# Review of a nanobody against a bacterial nucleotidyltransferase domain protein

The starting design is a nanobody (VHH) that sits across a mostly helical face of its target, a bacterial nucleotidyltransferase domain-containing protein. All structures and effects on binding described here are computed estimates, not measurements.

Target sequence: MISDDIREELINGLREILSEKLDSIILYGSFARGDATSESDVDIALIINTSLNDDMRNAFLHWNALMDLKYEKVFSIVDIEREQIDKWGSVLPFYKNVKNEGIVLWKAA

Starting design: QLQLVESGGGLVQAGGSLRLSCTASGSVNMMGWFRQGPGKEREFVAVILVLSGNDYYVDSVKGRFTISRDNAKNTLYLQMNSLKSEDTAVYYCAAFFATLSDSRYYWGKGTRVTVSS

Numbering is sequential along each chain and follows no antibody scheme. The binder's CDR2 loop gathers around target Glu16, with hydrogen bonds from the backbone of Val50, Leu51 and Ser52 and from the Ser52 side chain. Binder Tyr56 hydrogen-bonds to target Glu9 and Trp63 and lies against Leu66, Met67 and Lys70. In CDR3, binder Phe96 rests among target Ile17, Asp55, Met56 and Ala59. Around it, binder Leu100 meets target Glu20, binder Ser103 meets target Asn53 and Met56, and binder Tyr105 covers target Asp55 and Ala59.

## 1. Phe96Tyr

Phe96Tyr seems to enhance predicted affinity. The ring stays against target Ile17, Met56 and Ala59, gives up its contact with Asp55, and gains a hydrogen bond to the Ile17 backbone. The added hydroxyl probably helps by anchoring the ring at the edge of a nonpolar patch. This design becomes the current lead.

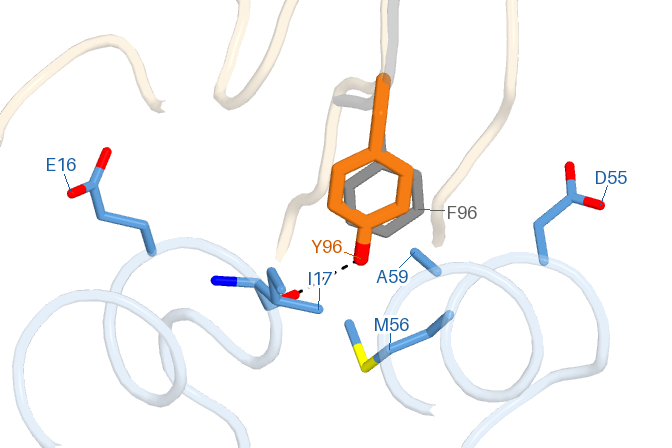
Phe96Tyr, with the old side chain in gray, the new one in orange, and target residues including Ile17, Met56 and Ala59 in blue. Only one of the repeated predictions is pictured each time, with dashes for its possible hydrogen bonds; the description keeps to bonds found in a majority of the models.

## 2. Leu49Tyr/Ser52Arg/Tyr105Trp

The modeled complex suggests that Leu49Tyr/Ser52Arg/Tyr105Trp, versus the current lead, greatly loosens binding. In the lead, binder Leu49 and Ser52 engage target Glu16, while binder Tyr105 lies over target Asp55 and Ala59. All the replacements are larger and may crowd these sites, but the variant cannot be placed reliably, and no single mutation can be blamed.

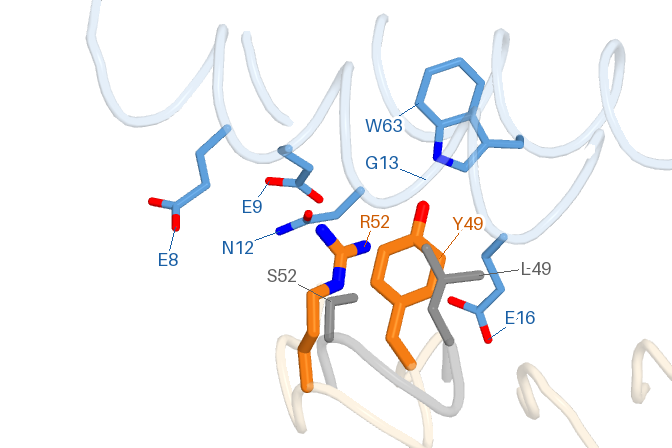
Ser52Arg and Leu49Tyr near target Glu9, Asn12, Glu16 and Trp63.

## 3. Leu51Ala/Asp55Thr

With Leu51Ala/Asp55Thr, the predicted association with the target seems to deteriorate. Binder Ala51 keeps the backbone hydrogen bond and close contact that leucine has with target Glu16. Binder Thr55, however, only grazes target Lys70, losing the backbone hydrogen bond made by aspartate. That loss is a plausible cause, although the shorter side chain at 51 may also contribute.

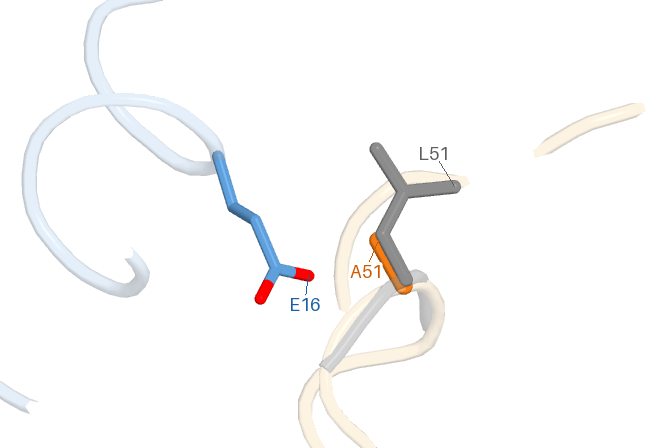
Leu51Ala beside target Glu16.

## 4. Val47Trp

For the Val47Trp variant, computed binding shows a loss relative to the current lead. Valine scarcely reaches target Leu66, whereas tryptophan presses against both His62 and Leu66. Binder Met30 also gains contact with target Ile17. These added contacts do not explain the loss, and the lead still carries only Phe96Tyr.

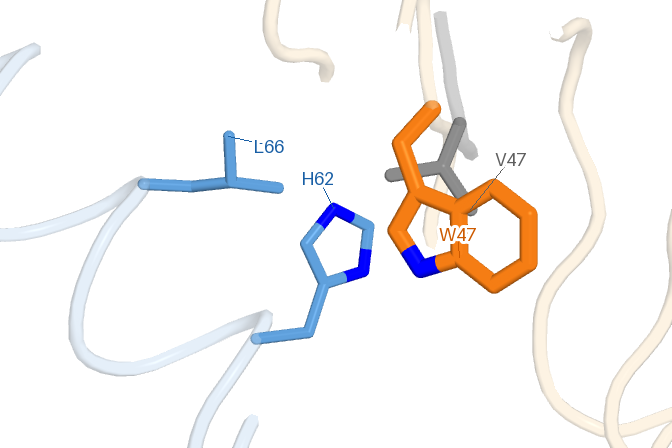
Val47Trp beside target His62 and Leu66.

## 5. Phe97Arg

Here's the takeaway for Phe97Arg: predicted binding deteriorates sharply. Binder Phe97 has no lasting contact with the target, yet the arginine variant has no dependable bound position. Direct contacts cannot account for this. The aromatic ring may support the shape of CDR3 in a way that a flexible, charged side chain cannot.

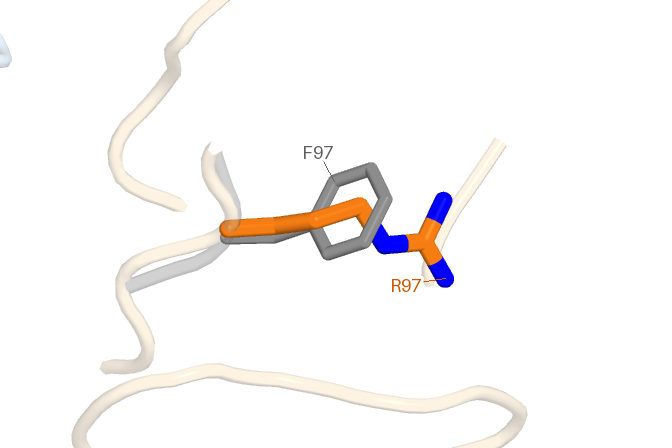
Phe97Arg, with no target residue near enough to be drawn.

## 6. Leu49Pro/Ser52Met/Asp102Glu

What Leu49Pro/Ser52Met/Asp102Glu does, basically, is reduce predicted binding severely. In the lead, binder Leu49 and Ser52 hold target Glu16, and binder Asp102 only brushes target Asn53. Proline could distort the backbone leading into CDR2, and methionine lacks serine's hydroxyl. The variant's placement is uncertain, so both explanations remain inferences.

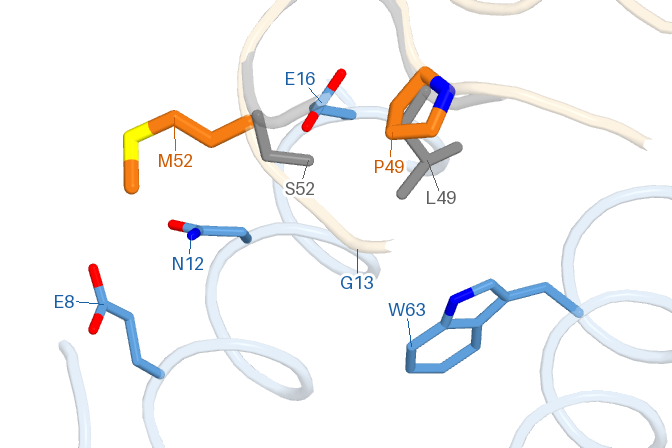
Ser52Met and Leu49Pro, overlaid on the lead's pose, near target Asn12, Gly13, Glu16 and Trp63.

## 7. Ser52Thr/Asp102Ser

Ser52Thr/Asp102Ser seems to diminish predicted affinity greatly, and no clear binding arrangement emerges. Threonine keeps a hydroxyl, but its extra methyl may fit poorly where binder Ser52 meets target Asn12 and Glu16. Alternatively, binder Asp102 may matter more to its own loop than its faint contact with target Asn53 implies.

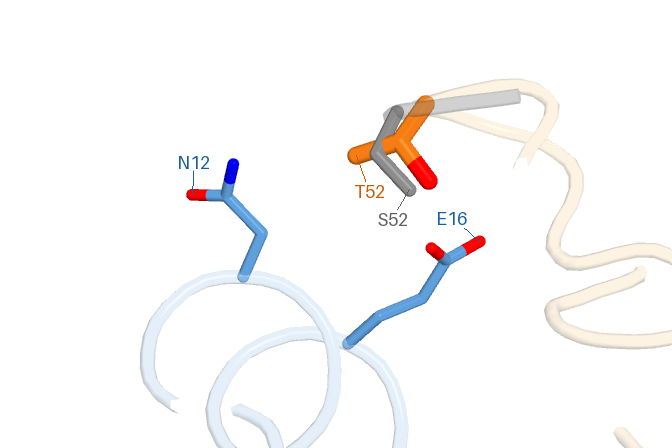
Ser52Thr beside target Asn12 and Glu16.

## 8. Val28Ser/Val47Trp

The modeled complex suggests that Val28Ser/Val47Trp tightens binding relative to the current lead. Binder Trp47 now hydrogen-bonds to target His62, in place of valine's marginal contact with Leu66. Elsewhere, binder Met30 gains contact with target Ile17, and binder Leu100 with target Lys21.

Only Val28Ser separates this design from design 4, although neither valine nor serine there contacts the target consistently. Its effect is presumably indirect, perhaps letting the binder settle so that the indole can form its hydrogen bond. Both mutations are carried forward in the new lead.

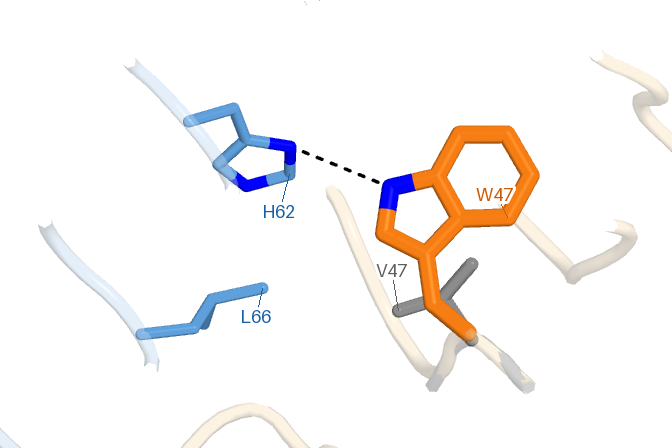
Val47Trp with target His62 and Leu66.

## 9. Leu51Lys/Leu100Lys/Ser103Asp

With Leu51Lys/Leu100Lys/Ser103Asp, the modeled association seems to deteriorate badly, leaving no trustworthy complex. In the lead, binder Leu51 lies against target Glu16, binder Leu100 lies against target Glu20 and Lys21, and binder Ser103 hydrogen-bonds to target Asn53 and Met56. Lysines near glutamates look attractive, but they sacrifice leucine's branched nonpolar surface. Binder Lys100 might also repel target Lys21, as binder Asp103 might repel target Asp55.

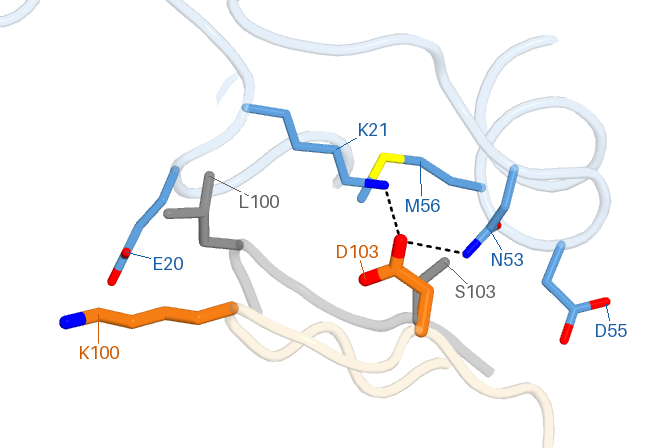
Ser103Asp and Leu100Lys near target Glu20, Lys21, Asn53, Asp55 and Met56.

## 10. Tyr96Phe/Ser101Asp/Ser103Thr

For Tyr96Phe/Ser101Asp/Ser103Thr, the computed result is a gain in binding over the current lead. Binder Phe96 loses the hydrogen bond to target Ile17 but keeps the ring's nonpolar contacts. Binder Thr103 trades serine's hydrogen bonds for a snug fit against target Asn53, Asp55 and Met56. Binder position 101 has no regular target partner before or after, and binder Tyr105 loses its backbone hydrogen bond to target Asp55.

Better packing may outweigh the lost bonds, but no mutation can be credited individually. All three go into the new lead.

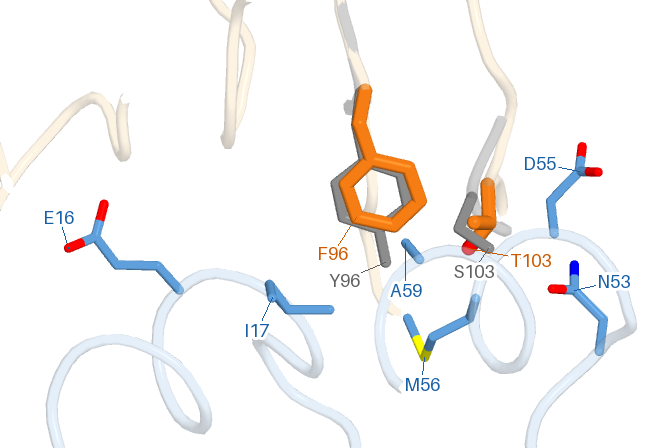
Tyr96Phe and Ser103Thr among target Ile17, Asn53, Asp55, Met56 and Ala59.

## 11. Tyr105Val

The takeaway for Tyr105Val is that predicted binding falls steeply. Binder Tyr105 covers target Asp55 and Ala59 and hydrogen-bonds to the Ala59 backbone. The valine variant has no well-defined placement, probably because a short side chain without a hydroxyl can neither span that stretch of helix nor bond to it.

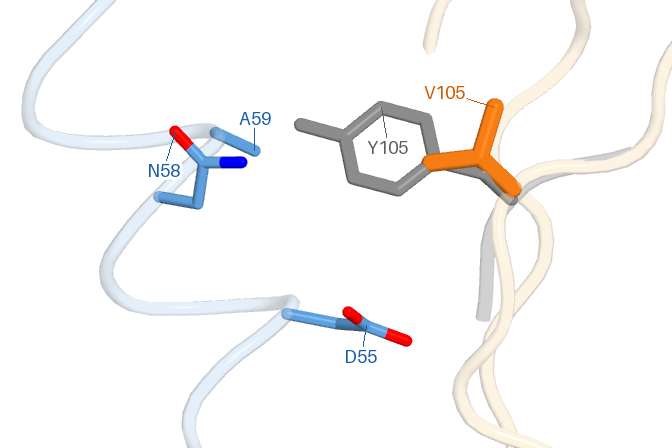
Tyr105Val, overlaid on the lead's pose, beside target Asp55, Asn58 and Ala59.

## 12. Phe96Val/Ala98Tyr

In essence, Phe96Val/Ala98Tyr greatly reduces expected binding. In the lead, binder Phe96 fills the patch formed by target Ile17, Met56 and Ala59, and the backbone of binder Ala98 hydrogen-bonds to target Ser19. Valine may underfill the patch, and tyrosine may crowd the loop. The variant's modeled complex is too uncertain to separate these possibilities.

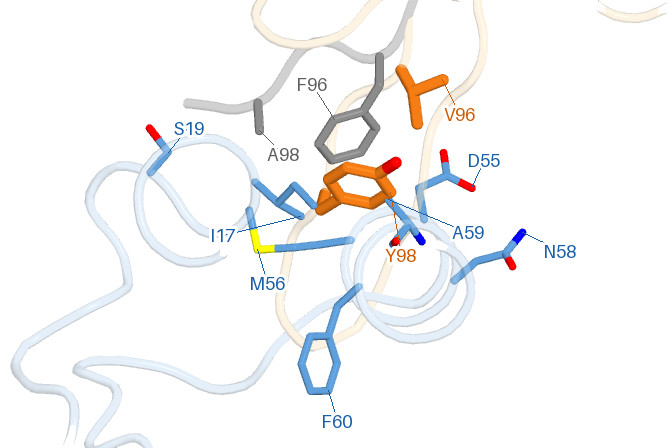
Ala98Tyr and Phe96Val, overlaid on the lead's pose, near target Ile17, Ser19, Met56 and Ala59.

## 13. Tyr56Trp/Tyr105Leu

Tyr56Trp/Tyr105Leu seems to diminish modeled affinity severely, and the binder's position becomes unclear. Tryptophan is bulkier than binder Tyr56 and lacks the hydroxyl that links target Glu9 and Trp63. Leucine at 105 cannot reproduce tyrosine's hydrogen bond to target Ala59. Given design 11, the change at 105 could be enough by itself.

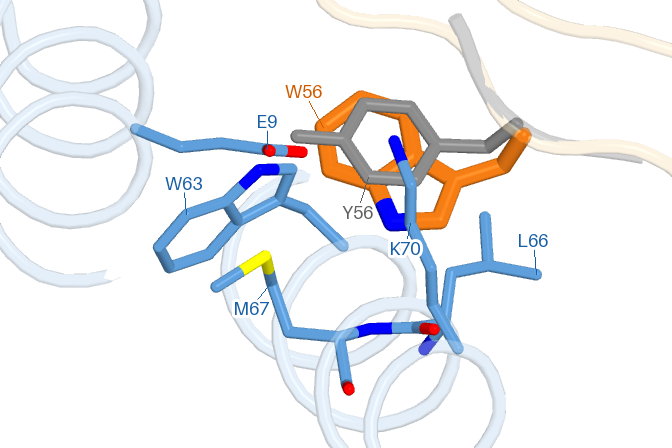
Tyr56Trp, overlaid on the lead's pose, among target Glu9, Trp63, Leu66, Met67 and Lys70.

## 14. Ser52Arg

Modeling suggests that Ser52Arg, versus the current lead, greatly loosens binding. Binder Ser52 tucks against target Asn12 and bonds to Glu16 through both backbone and side chain. Arginine could in principle pair with that glutamate, yet no convincing complex forms. Small size and precise geometry appear to matter more here than opposite charge, which also fits designs 2, 6 and 7.

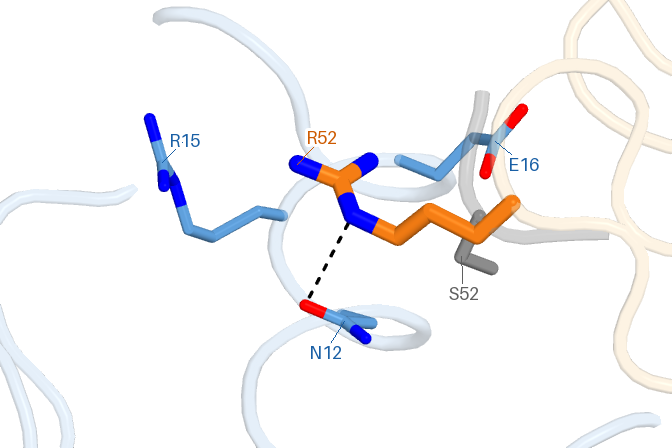
Ser52Arg near target Asn12, Arg15 and Glu16.

## 15. Tyr56Asn/Phe96Glu/Thr99Val

With Tyr56Asn/Phe96Glu/Thr99Val, the predicted association seems to deteriorate drastically, and the binder has no settled position. The mutations remove the rings that face target Trp63, Leu66 and Met67 at one site and target Ile17, Met56 and Ala59 at another. Burying a glutamate in the latter patch is probably costly too. Binder Thr99 only skims target Ser19, Glu20 and Met56, but its share of the loss is unknown.

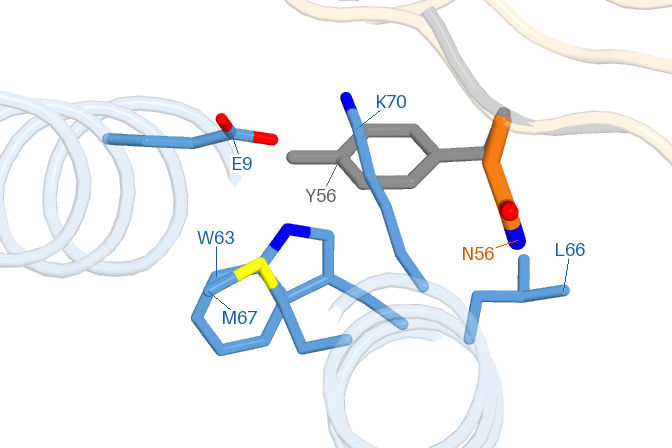
Tyr56Asn, overlaid on the lead's pose, among target Glu9, Trp63, Leu66, Met67 and Lys70.

## 16. Leu100Ser

For the Leu100Ser variant, predicted binding shows a large loss relative to the current lead. Serine still touches target Glu20, but hydrogen-bonds through its side chain where leucine uses its backbone. Farther away, binder Trp47 loses its hydrogen bond to target His62 and leans on Leu66, recalling design 4. Leucine's bulk may therefore help set how the whole binder sits.

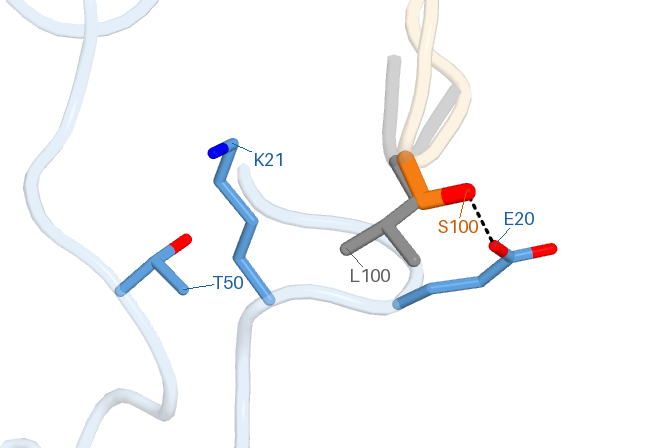
Leu100Ser near target Glu20, Lys21 and Thr50.

## The best design

Design 10 is the best overall, with a confidently modeled interface and far better predicted binding than the start. It carries Val28Ser/Val47Trp/Ser101Asp/Ser103Thr, with position 96 back at phenylalanine.

Final design: QLQLVESGGGLVQAGGSLRLSCTASGSSNMMGWFRQGPGKEREFVAWILVLSGNDYYVDSVKGRFTISRDNAKNTLYLQMNSLKSEDTAVYYCAAFFATLDDTRYYWGKGTRVTVSS

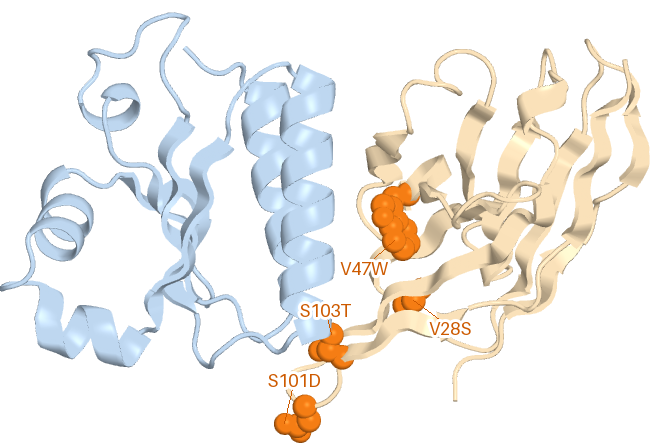
The whole final complex, with the target in pale blue, the binder in pale orange, and side chains that differ from the start as orange spheres.

## What this target wants from a binder

The predictions favor a CDR2 whose backbone cradles target Glu16, with a small serine at binder position 52. They also favor aromatic rings along the helices: binder Tyr56 at target Glu9 and Trp63, phenylalanine or tyrosine at binder 96 against target Ile17, Met56 and Ala59, and binder Tyr105 over target Asp55 and Ala59. The case for Tyr56 rests on its contacts and on combined mutations only.

Around this core, the predictions prefer binder Leu100 against target Glu20, and binder Phe97 despite its lack of direct contact. Binder Trp47 at target His62 is favored when paired with binder Ser28, and binder Thr103 as part of a set with Phe96 and Asp101.

They argue against enlarging binder position 52, shrinking 100 or 105, putting arginine at 97, or adding positive charge simply because a target glutamate is nearby.